# Editing a nanobody against an Endozoicomonas RNA-binding protein

The target is an RNA-binding protein from Endozoicomonas montiporae, possibly a single domain of it.

Target sequence: MSLSTDRKKHFRSLGHKLKPVVMVAGKGMTEGVVEEALRALTDHELIKVKFAVGDRDVKKAMIDELVKQTECELVQTIGNIALVYKENKDAKPNLSNVKSF

Starting nanobody, numbered sequentially along the chain: QVQLQESGGGLVQAGDSLRLSCTTSGSTSSIRAMGWFRQAPGEEREFGASILLDRYIKYADSVKGRFTISRDNAKNTVYLQMNSLKAEDTAVYYCAATNLWVLIELEEFAYWGQGTQVTVSS

Structure prediction before any mutation:
């Protein structure tokens, strides 16, 4: 389900205090990285992923593959960090970054 | 453990076309990117074209629109189709590969072929 403009603005506000919980380096979107991202999205729904690469075209490729392979939605890109969202209706309120209000 | 073999170089006239081939062998399953670099006499080796994950392609500005990189996975071969060749394209062309997600950074390519000479006369 695609995020509305208002929900994206809200998620950007929530994301301001978040720290990256997934790191992607030169080997890219490996099976292990994808699994780590899926676990984090399942628990927290809204996460930051950091891309430790200097080439912006490579970073774009990494973000494209992250979105494709996890079926998340890109909320925002800030430098080498992507804020991404995947709804999990069963996420625990104390773990979800969008349900703890 | 990855070997690269270029072919297809030669002497041609300005305006002609050439197709370079690069066949890979060895432990190829971990390769994520392949590319073509070139070195003219007295110059440093420079980026020409690259392909990452068979999907993300980058060209140097000097060859964009004239050169096309492509891949035949069945033959473990990457091609460089060079059209509308100019004298400035004269160089040794090197095939390169890496297991990293890289498009242009020469230092990040771990495997290199021996090079093939392309000479473009007027």
């Amino acid at each position: 389900m695609s995020l509305s403009t208002d929900r994206k603005k809200h998620f950007r506000s929530l994301g301001h205090k978040l720290k990256p919980v997934v790191m992607v380096a030169g080997k890219g979107m490996t099976e292990g990285v994808v699994e780590e991202a899926l676990r984090a999205l399942t628990d927290h729904e809204l996460i930051k992923v950091k891309f430790a690469v200097g080439d912006r075209d490579v970073k774009k490729a990494m973000i494209d593959e992250l979105v494709k392979q996890t079926e998340c939605e890109l909320v925002q890109t800030i430098g080498n960090i992507a804020l991404v969202y995947k709804e999990n209706k069963d996420a625990k309120p104390n773990l979800s970054n969008v349900k703890s209000f | 453990q990855v070997q690269l073999q270029e072919s297809g170089g030669g002497l041609v006239q300005a305006g002609d076309s050439l197709r370079l081939s690069c066949t890979t062998s060895g432990s190829t399953s971990s390769i994520r990117a392949m590319g073509w670099f070139r070195q003219a006499p007295g110059e440093e080796r420079e980026f020409g074209a690259s392909i990452l994950l068979d999907r993300y392609i980058k060209y140097a500005d000097s060859v964009k629109g004239r050169f096309t990189i492509s891949r035949d996975n069945a033959k473990n071969t990457v091609y460089l189709q060079m059209n509308s060749l100019k004298a400035e394209d004269t160089a040794v062309y090197y095939c390169a590969a890496t297991n990293l997600w890289v498009l242009i950074e020469l230092e990040e390519f771990a495997y290199w072929g021996q090079g093939t000479q392309v000479t473009v006369s007027s």

Every structure and binding effect here is a model's educated guess, not a measurement.

## Trial 1: R32D and I104T

The binder's R32, in CDR1, has no steady target contact, and its I104, in CDR3, only grazes the target's D55. Would ordering R32D with I104T give a better binder than the starting design? Yes, it is predicted to, and this variant becomes the parent sequence.

D32 now brushes the target's K27, while T104 stays at the edge of D55. An acid may suit the nearby lysine, and polar threonine may suit the aspartate, but neither edit can be credited alone.

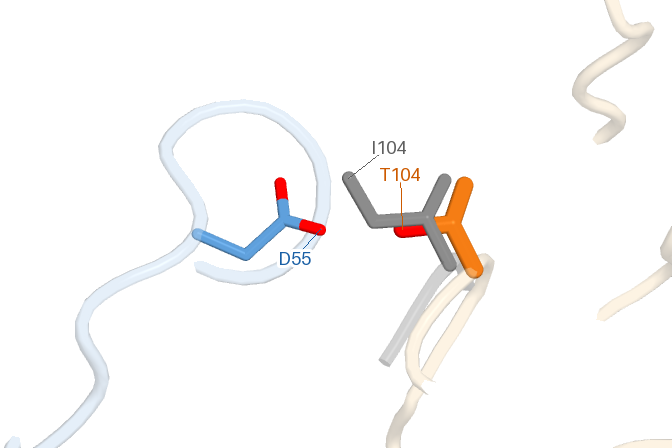
I104T beside the target's D55, with the old side chain in gray, the new one in orange and target residues in blue. Dashes in these pictures mark polar contacts in a single prediction; only those that persist from model to model count as bonds in the text.

## Trial 2: W101V and V102I

In CDR3, W101 hydrogen bonds to the backbone of the target's G26 and K27, and packs against K27, G28, M29, M62 and E65. V102 lightly touches the target's V58. Is the W101V, V102I variant worth synthesizing for tighter binding? No, it is expected to bind far worse.

The model finds no reliable way to dock it. Tryptophan spans a target loop and helix, and valine is probably too small to do so, though V102I may also contribute.

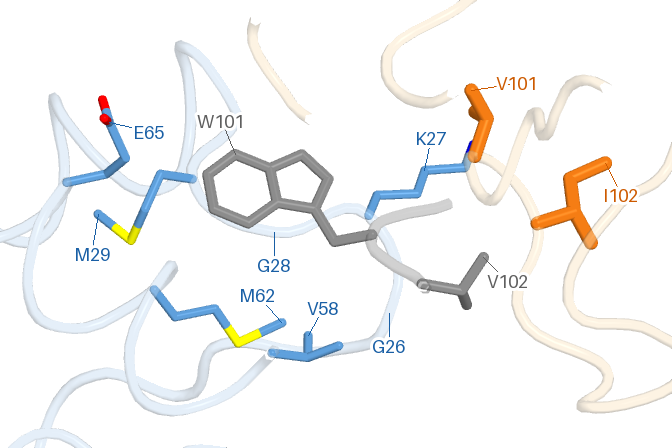
W101V and V102I laid onto the parent's pose, near the target's G26 to M29, V58, M62 and E65.

## Trial 3: E108K

E108, in the binder's CDR3, makes no lasting contact with the target. Does E108K make this a better binder? Yes, in the prediction it does, and the edit joins the parent sequence.

K108 makes no lasting contact either, so the contacts do not explain the gain. Reversing the charge could help at a distance, since the site includes several acidic residues, but that is speculation.

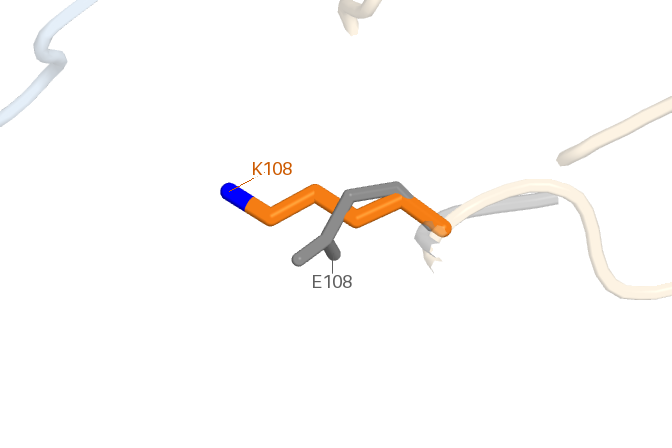
E108K, with no target residue close enough to be drawn.

## Trial 4: R55M and Y56H

In CDR2, R55 forms a salt bridge with the target's E65, close to the like-charged K68. Y56 lies against A61, D64 and E65 on the same helix and hydrogen bonds to E65. If R55M and Y56H were adopted, would they be worth keeping? No, predicted binding declines sharply.

M55 scarcely reaches E65, and H56 keeps only the packing on A61 and D64. The binder's W101 picks up A61, but both polar links to E65 are gone, which probably accounts for the drop.

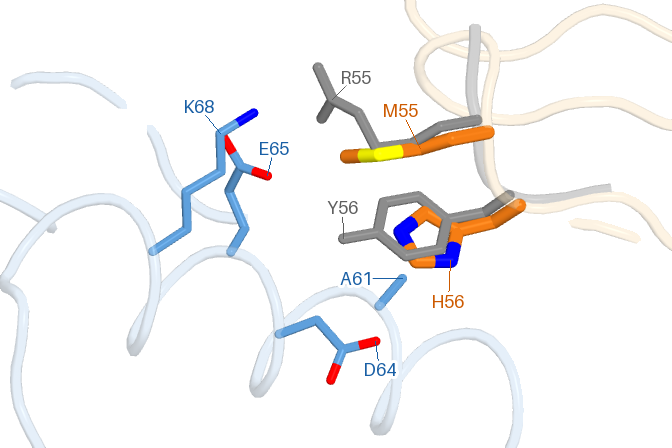
R55M and Y56H beside the target's A61, D64, E65 and K68.

## Trial 5: L52M and Y56F

The binder's L52, in CDR2, skims the target's A61, while Y56 both packs on the helix and bonds to E65. Can you tell whether L52M with Y56F improves or worsens binding? The pair is predicted to worsen it greatly.

No trustworthy complex emerges. Phenylalanine keeps the ring but lacks the hydroxyl that can bond to glutamate. That is a plausible cause, although the methionine's share is unknown.

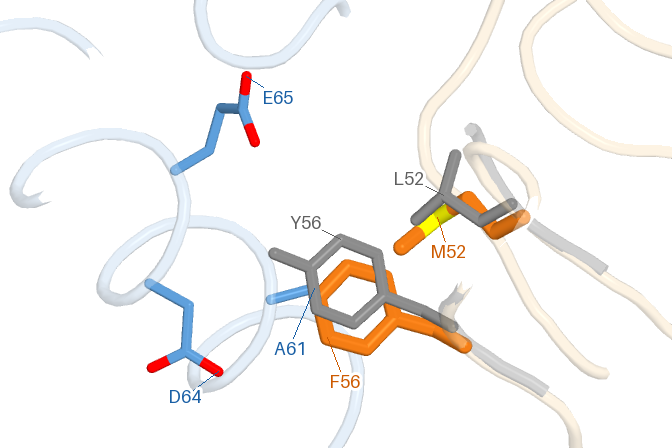
L52M and Y56F near the target's A61, D64 and E65.

## Trial 6: W101V

This edit replaces the binder's W101, which lies between the target's G26 to M29 loop and the helix bearing M62 and E65, and leaves V102 alone. Would W101V likely compromise the hold on the target? Yes, severely, according to the model.

Again the binding pose is uncertain, so W101V is enough to cause a loss like that in trial 2. Valine still has a backbone able to hydrogen bond, which suggests that the large indole ring is what seats this stretch of CDR3.

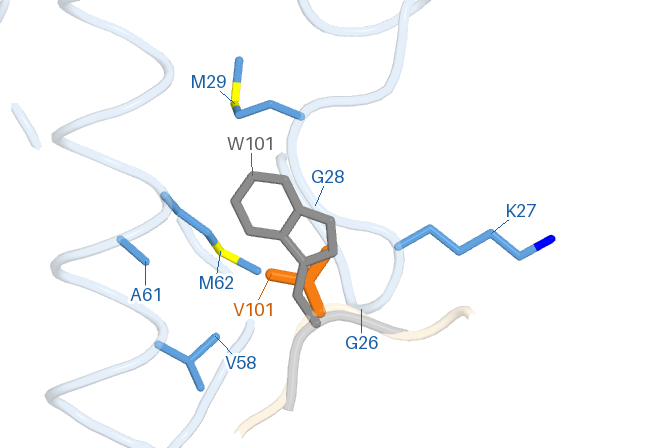
W101V placed on the parent's pose, with the target's G26 to M29, V58, A61 and M62.

## Trial 7: L100I and L103G

In CDR3, L100 rests on the target's K27, and L103 on its D57 and V58. Would ordering L100I with L103G give a better binder than the parent sequence? No, the prediction is a much worse one.

The model cannot place this variant with confidence. Glycine removes the side chain covering V58 and may loosen the loop, while isoleucine adds a branch next to the backbone. Either could be responsible.

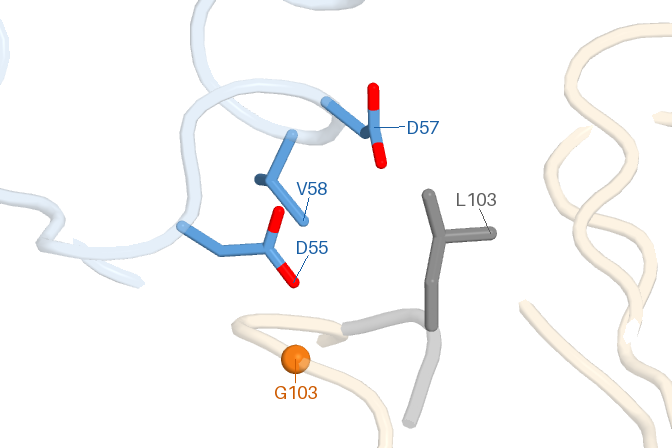
L103G overlaid on the parent's pose, near the target's D55, D57 and V58.

## Trial 8: Y56V

The binder's Y56 covers the target's A61, D64 and E65 and bonds to the last of these. Is Y56V worth synthesizing if the goal is tighter binding? No, its predicted binding is far weaker.

V56 only grazes D57 and A61. The binder's L53 loses its packing on E65, and L103 loses D57. New contacts, a salt bridge from the binder's K58 to the target's D55 and W101 packing on A61, do not compensate. Valine seems too short to keep CDR2 settled on the helix.

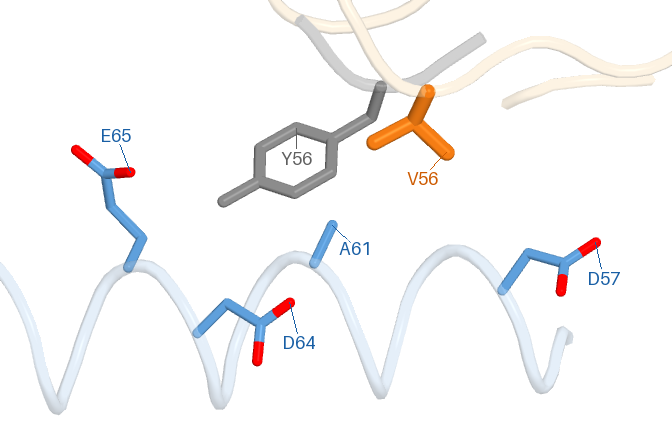
Y56V with the target's D57, A61, D64 and E65.

## Trial 9: Y56R and N99L

Y56 sits beside the target's acidic D64 and E65, and N99, in CDR3, just reaches the target's K27. Do Y56R and N99L make this a better binder? No, they are computed to make a far worse one.

There is no dependable pose to inspect. Arginine could in principle pair with those acids, but it may not reproduce the fit of the tyrosine ring. The effect of N99L cannot be separated out.

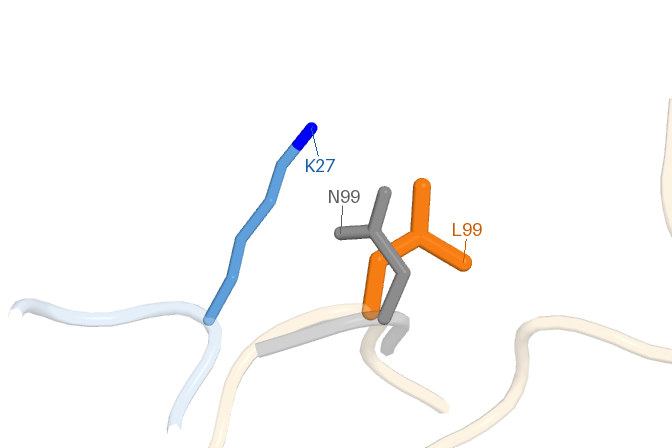
N99L set on the parent's pose, beside the target's K27.

## Trial 10: R55N

The binder's R55 pairs with the target's E65 while lying near the positive K68. If R55N were adopted, would it be worth keeping? No, modelled binding falls steeply.

The complex is no longer confidently predicted. Asparagine is short and neutral, so it cannot form the salt bridge. That bridge apparently matters more than any relief from repulsion by K68.

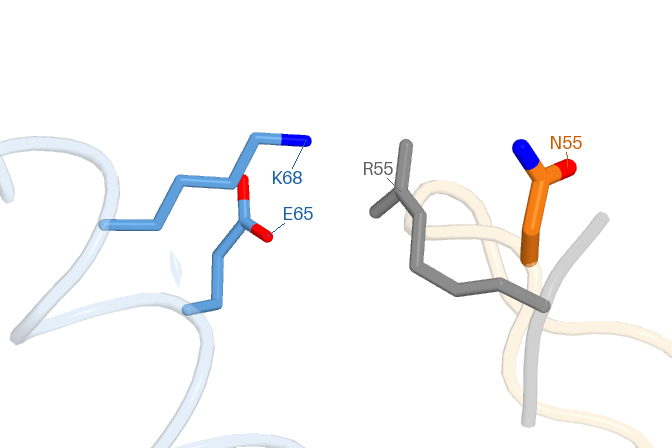
R55N near the target's E65 and K68.

## Trial 11: Y56K

Y56 offers a ring to the target's A61 and D64 and a hydrogen bond to E65. Does Y56K improve or worsen binding? It worsens predicted binding by a wide margin.

The model settles on no clear pose. With no second edit involved, this suggests that a flexible positive chain cannot stand in for the tyrosine, even beside two acids.

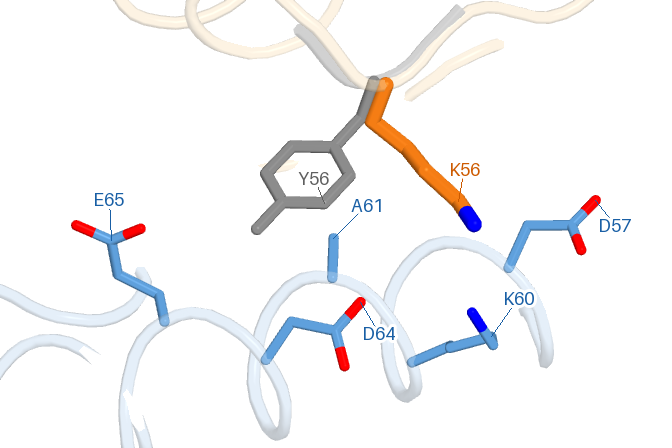
Y56K among the target's D57, K60, A61, D64 and E65.

## Trial 12: Y56W

The binder's Y56, which touches the target's A61, D64 and E65, now gives way to a larger aromatic. Would Y56W likely compromise the hold on the target? Yes, the computed hold is much weaker.

W56 still packs on A61 and D64, and the binder's W101 gains A61, but position 56 loses both its packing and its bond to E65. Histidine showed the same pattern. A ring alone appears insufficient without a hydrogen-bond donor placed like tyrosine's hydroxyl.

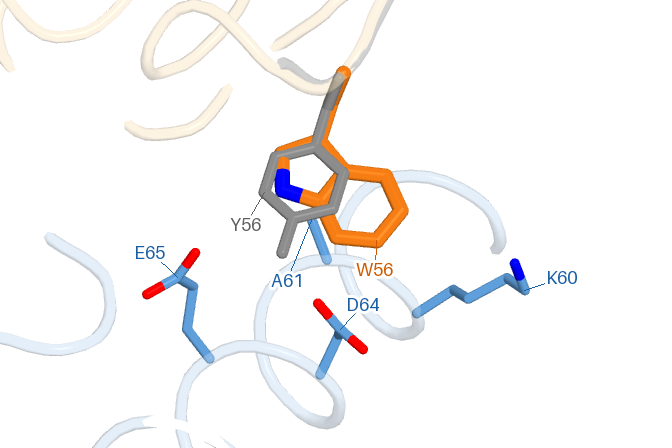
Y56W against the target's K60, A61, D64 and E65.

## Trial 13: L53A and Y56F

In CDR2, L53 packs against the target's E65, the residue to which Y56 bonds. Would ordering L53A with Y56F give a better binder? No, a far poorer one is expected.

Docking is unreliable for this variant. Both edits take something from around E65: nonpolar cover in one case and a hydroxyl in the other. Y56F has now accompanied two large losses, but neither isolates it.

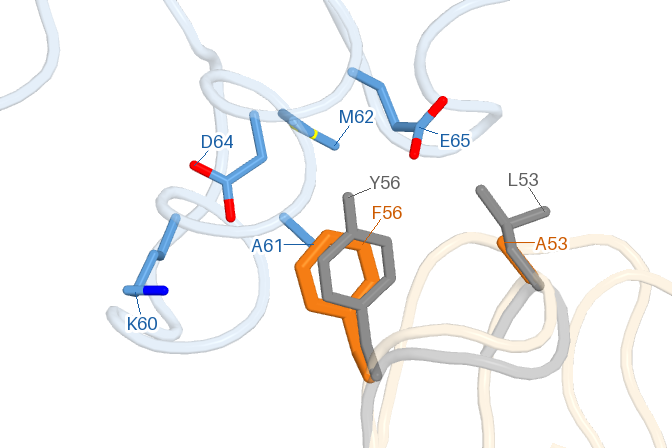
L53A and Y56F superimposed on the parent's pose, with the target's K60, A61, M62, D64 and E65.

## Trial 14: N99T and L103I

The binder's N99 brushes the target's K27, and L103 lies on the target's D57 and V58. Is the N99T, L103I variant worth synthesizing for tighter binding? No, it is predicted to bind worse.

T99 and I103 touch the same residues as before, so the contacts offer no explanation. Both new side chains branch next to the backbone, which might subtly alter the shape of CDR3.

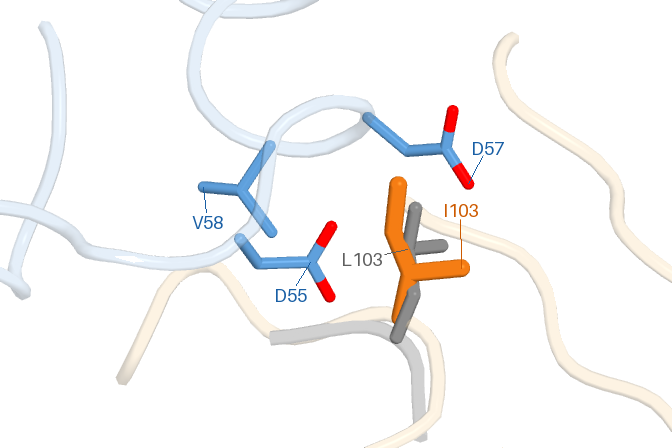
L103I beside the target's D55, D57 and V58.

## Trial 15: L52I and L103F

L52 has only a glancing contact with the target's A61, whereas L103 packs on D57 and V58. Do L52I and L103F make this a better binder? Yes, the model says they do, and both enter the parent sequence.

I52 has no steady target contact, and F103 keeps D57 and V58. Elsewhere, the binder's R55 now packs on K68, Y56 adds a hydrogen bond to the backbone of E65, and W101 packs on A61. The broader ring may cover its patch better, or I52 may let CDR2 settle closer. The two effects are not separated.

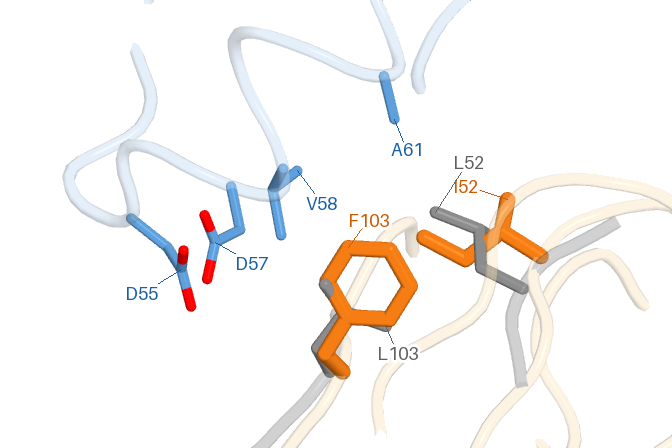
L52I and L103F near the target's D55, D57, V58 and A61.

## Trial 16: R55Y and W101F

The binder's R55 bridges to the target's E65 and leans on K68, while W101 spans the G26 to M29 loop, A61, M62 and E65. If R55Y and W101F were adopted, would they be worth keeping? No, predicted binding drops heavily.

No convincing pose remains. Tyrosine lacks the charge for the salt bridge, and phenylalanine is smaller than tryptophan and has no ring NH. Both positions proved sensitive to single edits, so either could be the cause.

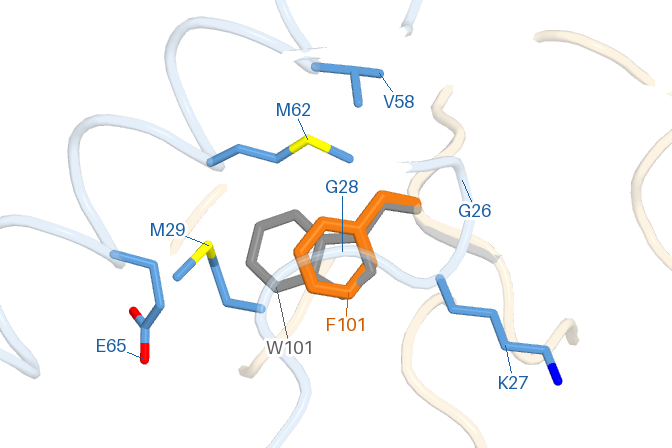
W101F laid onto the parent's pose, among the target's G26 to M29, V58, M62 and E65.

## Trial 17: Y56E and V102A

Y56 now bonds to both the side chain and backbone of the target's E65, besides packing on the helix. V102 lightly touches the target's V58. Do Y56E and V102A improve or worsen binding? They worsen it greatly in the prediction.

The binder's placement becomes uncertain. Glutamate removes the ring and would put negative charge beside D64 and E65, a likely source of repulsion. V102A may add to the loss.

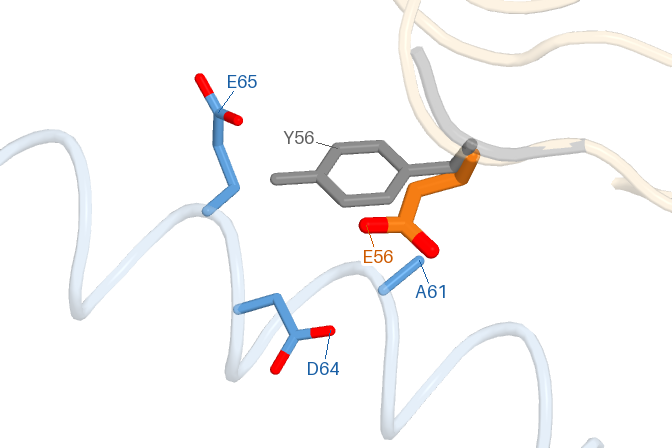
Y56E placed on the parent's pose, beside the target's A61, D64 and E65.

## Trial 18: L100P and T104M

In CDR3, L100 packs on the target's G26 and K27, while T104 no longer has a steady contact. Would L100P with T104M likely compromise the hold on the target? Yes, the expected loss is large.

The model gives no credible arrangement for the complex. Proline restricts the backbone right before W101 and could disturb its hydrogen bonds to the target loop, though T104M is not ruled out.

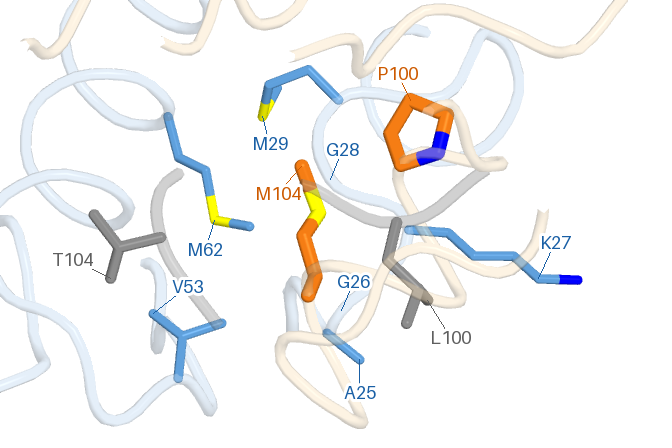
L100P and T104M overlaid on the parent's pose, with the target's A25 to M29, V53 and M62.

## What this target wants from a binder

The best design is the variant from trial 15, carrying R32D, L52I, L103F, I104T and E108K. It is predicted to bind far better than the start, with a confidently modelled interface.

Final sequence: QVQLQESGGGLVQAGDSLRLSCTTSGSTSSIDAMGWFRQAPGEEREFGASIILDRYIKYADSVKGRFTISRDNAKNTVYLQMNSLKAEDTAVYYCAATNLWVFTELEKFAYWGQGTQVTVSS

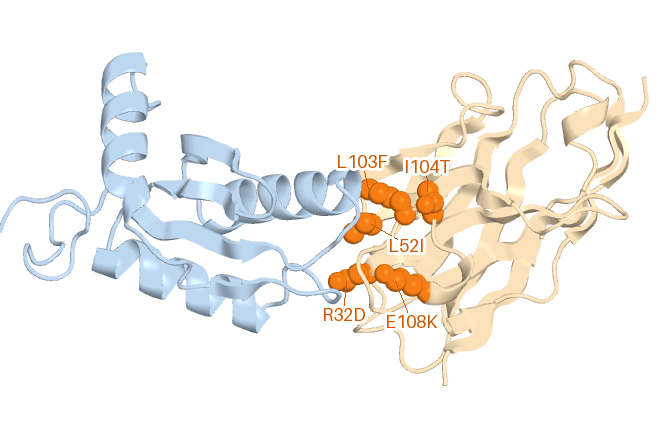
The whole final complex, with the target in pale blue, the binder in pale orange and side chains that differ from the start as orange spheres.

The predictions favor tryptophan at binder position 101, bonded to the backbone of the target's G26 and K27 and packed between that loop and the helix. They also favor surrounding the target's E65 with CDR2: arginine at 55 for the salt bridge, tyrosine at 56 for its ring and hydrogen bonds, and leucine at 53 for packing.

Around this core, the favored design has L100 on the target's G26 and K27, F103 on D57 and V58, and the binder's K58 paired with D57. The evidence here is thinner, because positions 53, 100 and 103 change only in paired edits, and 58 never changes.

The predictions argue against shrinking W101, removing the charge of R55, or replacing Y56, even with another aromatic or a positive residue. Glycine at 103 and proline at 100 also look risky. The predicted gains come from edits that leave R55, Y56 and W101 intact and work around the edges of the interface.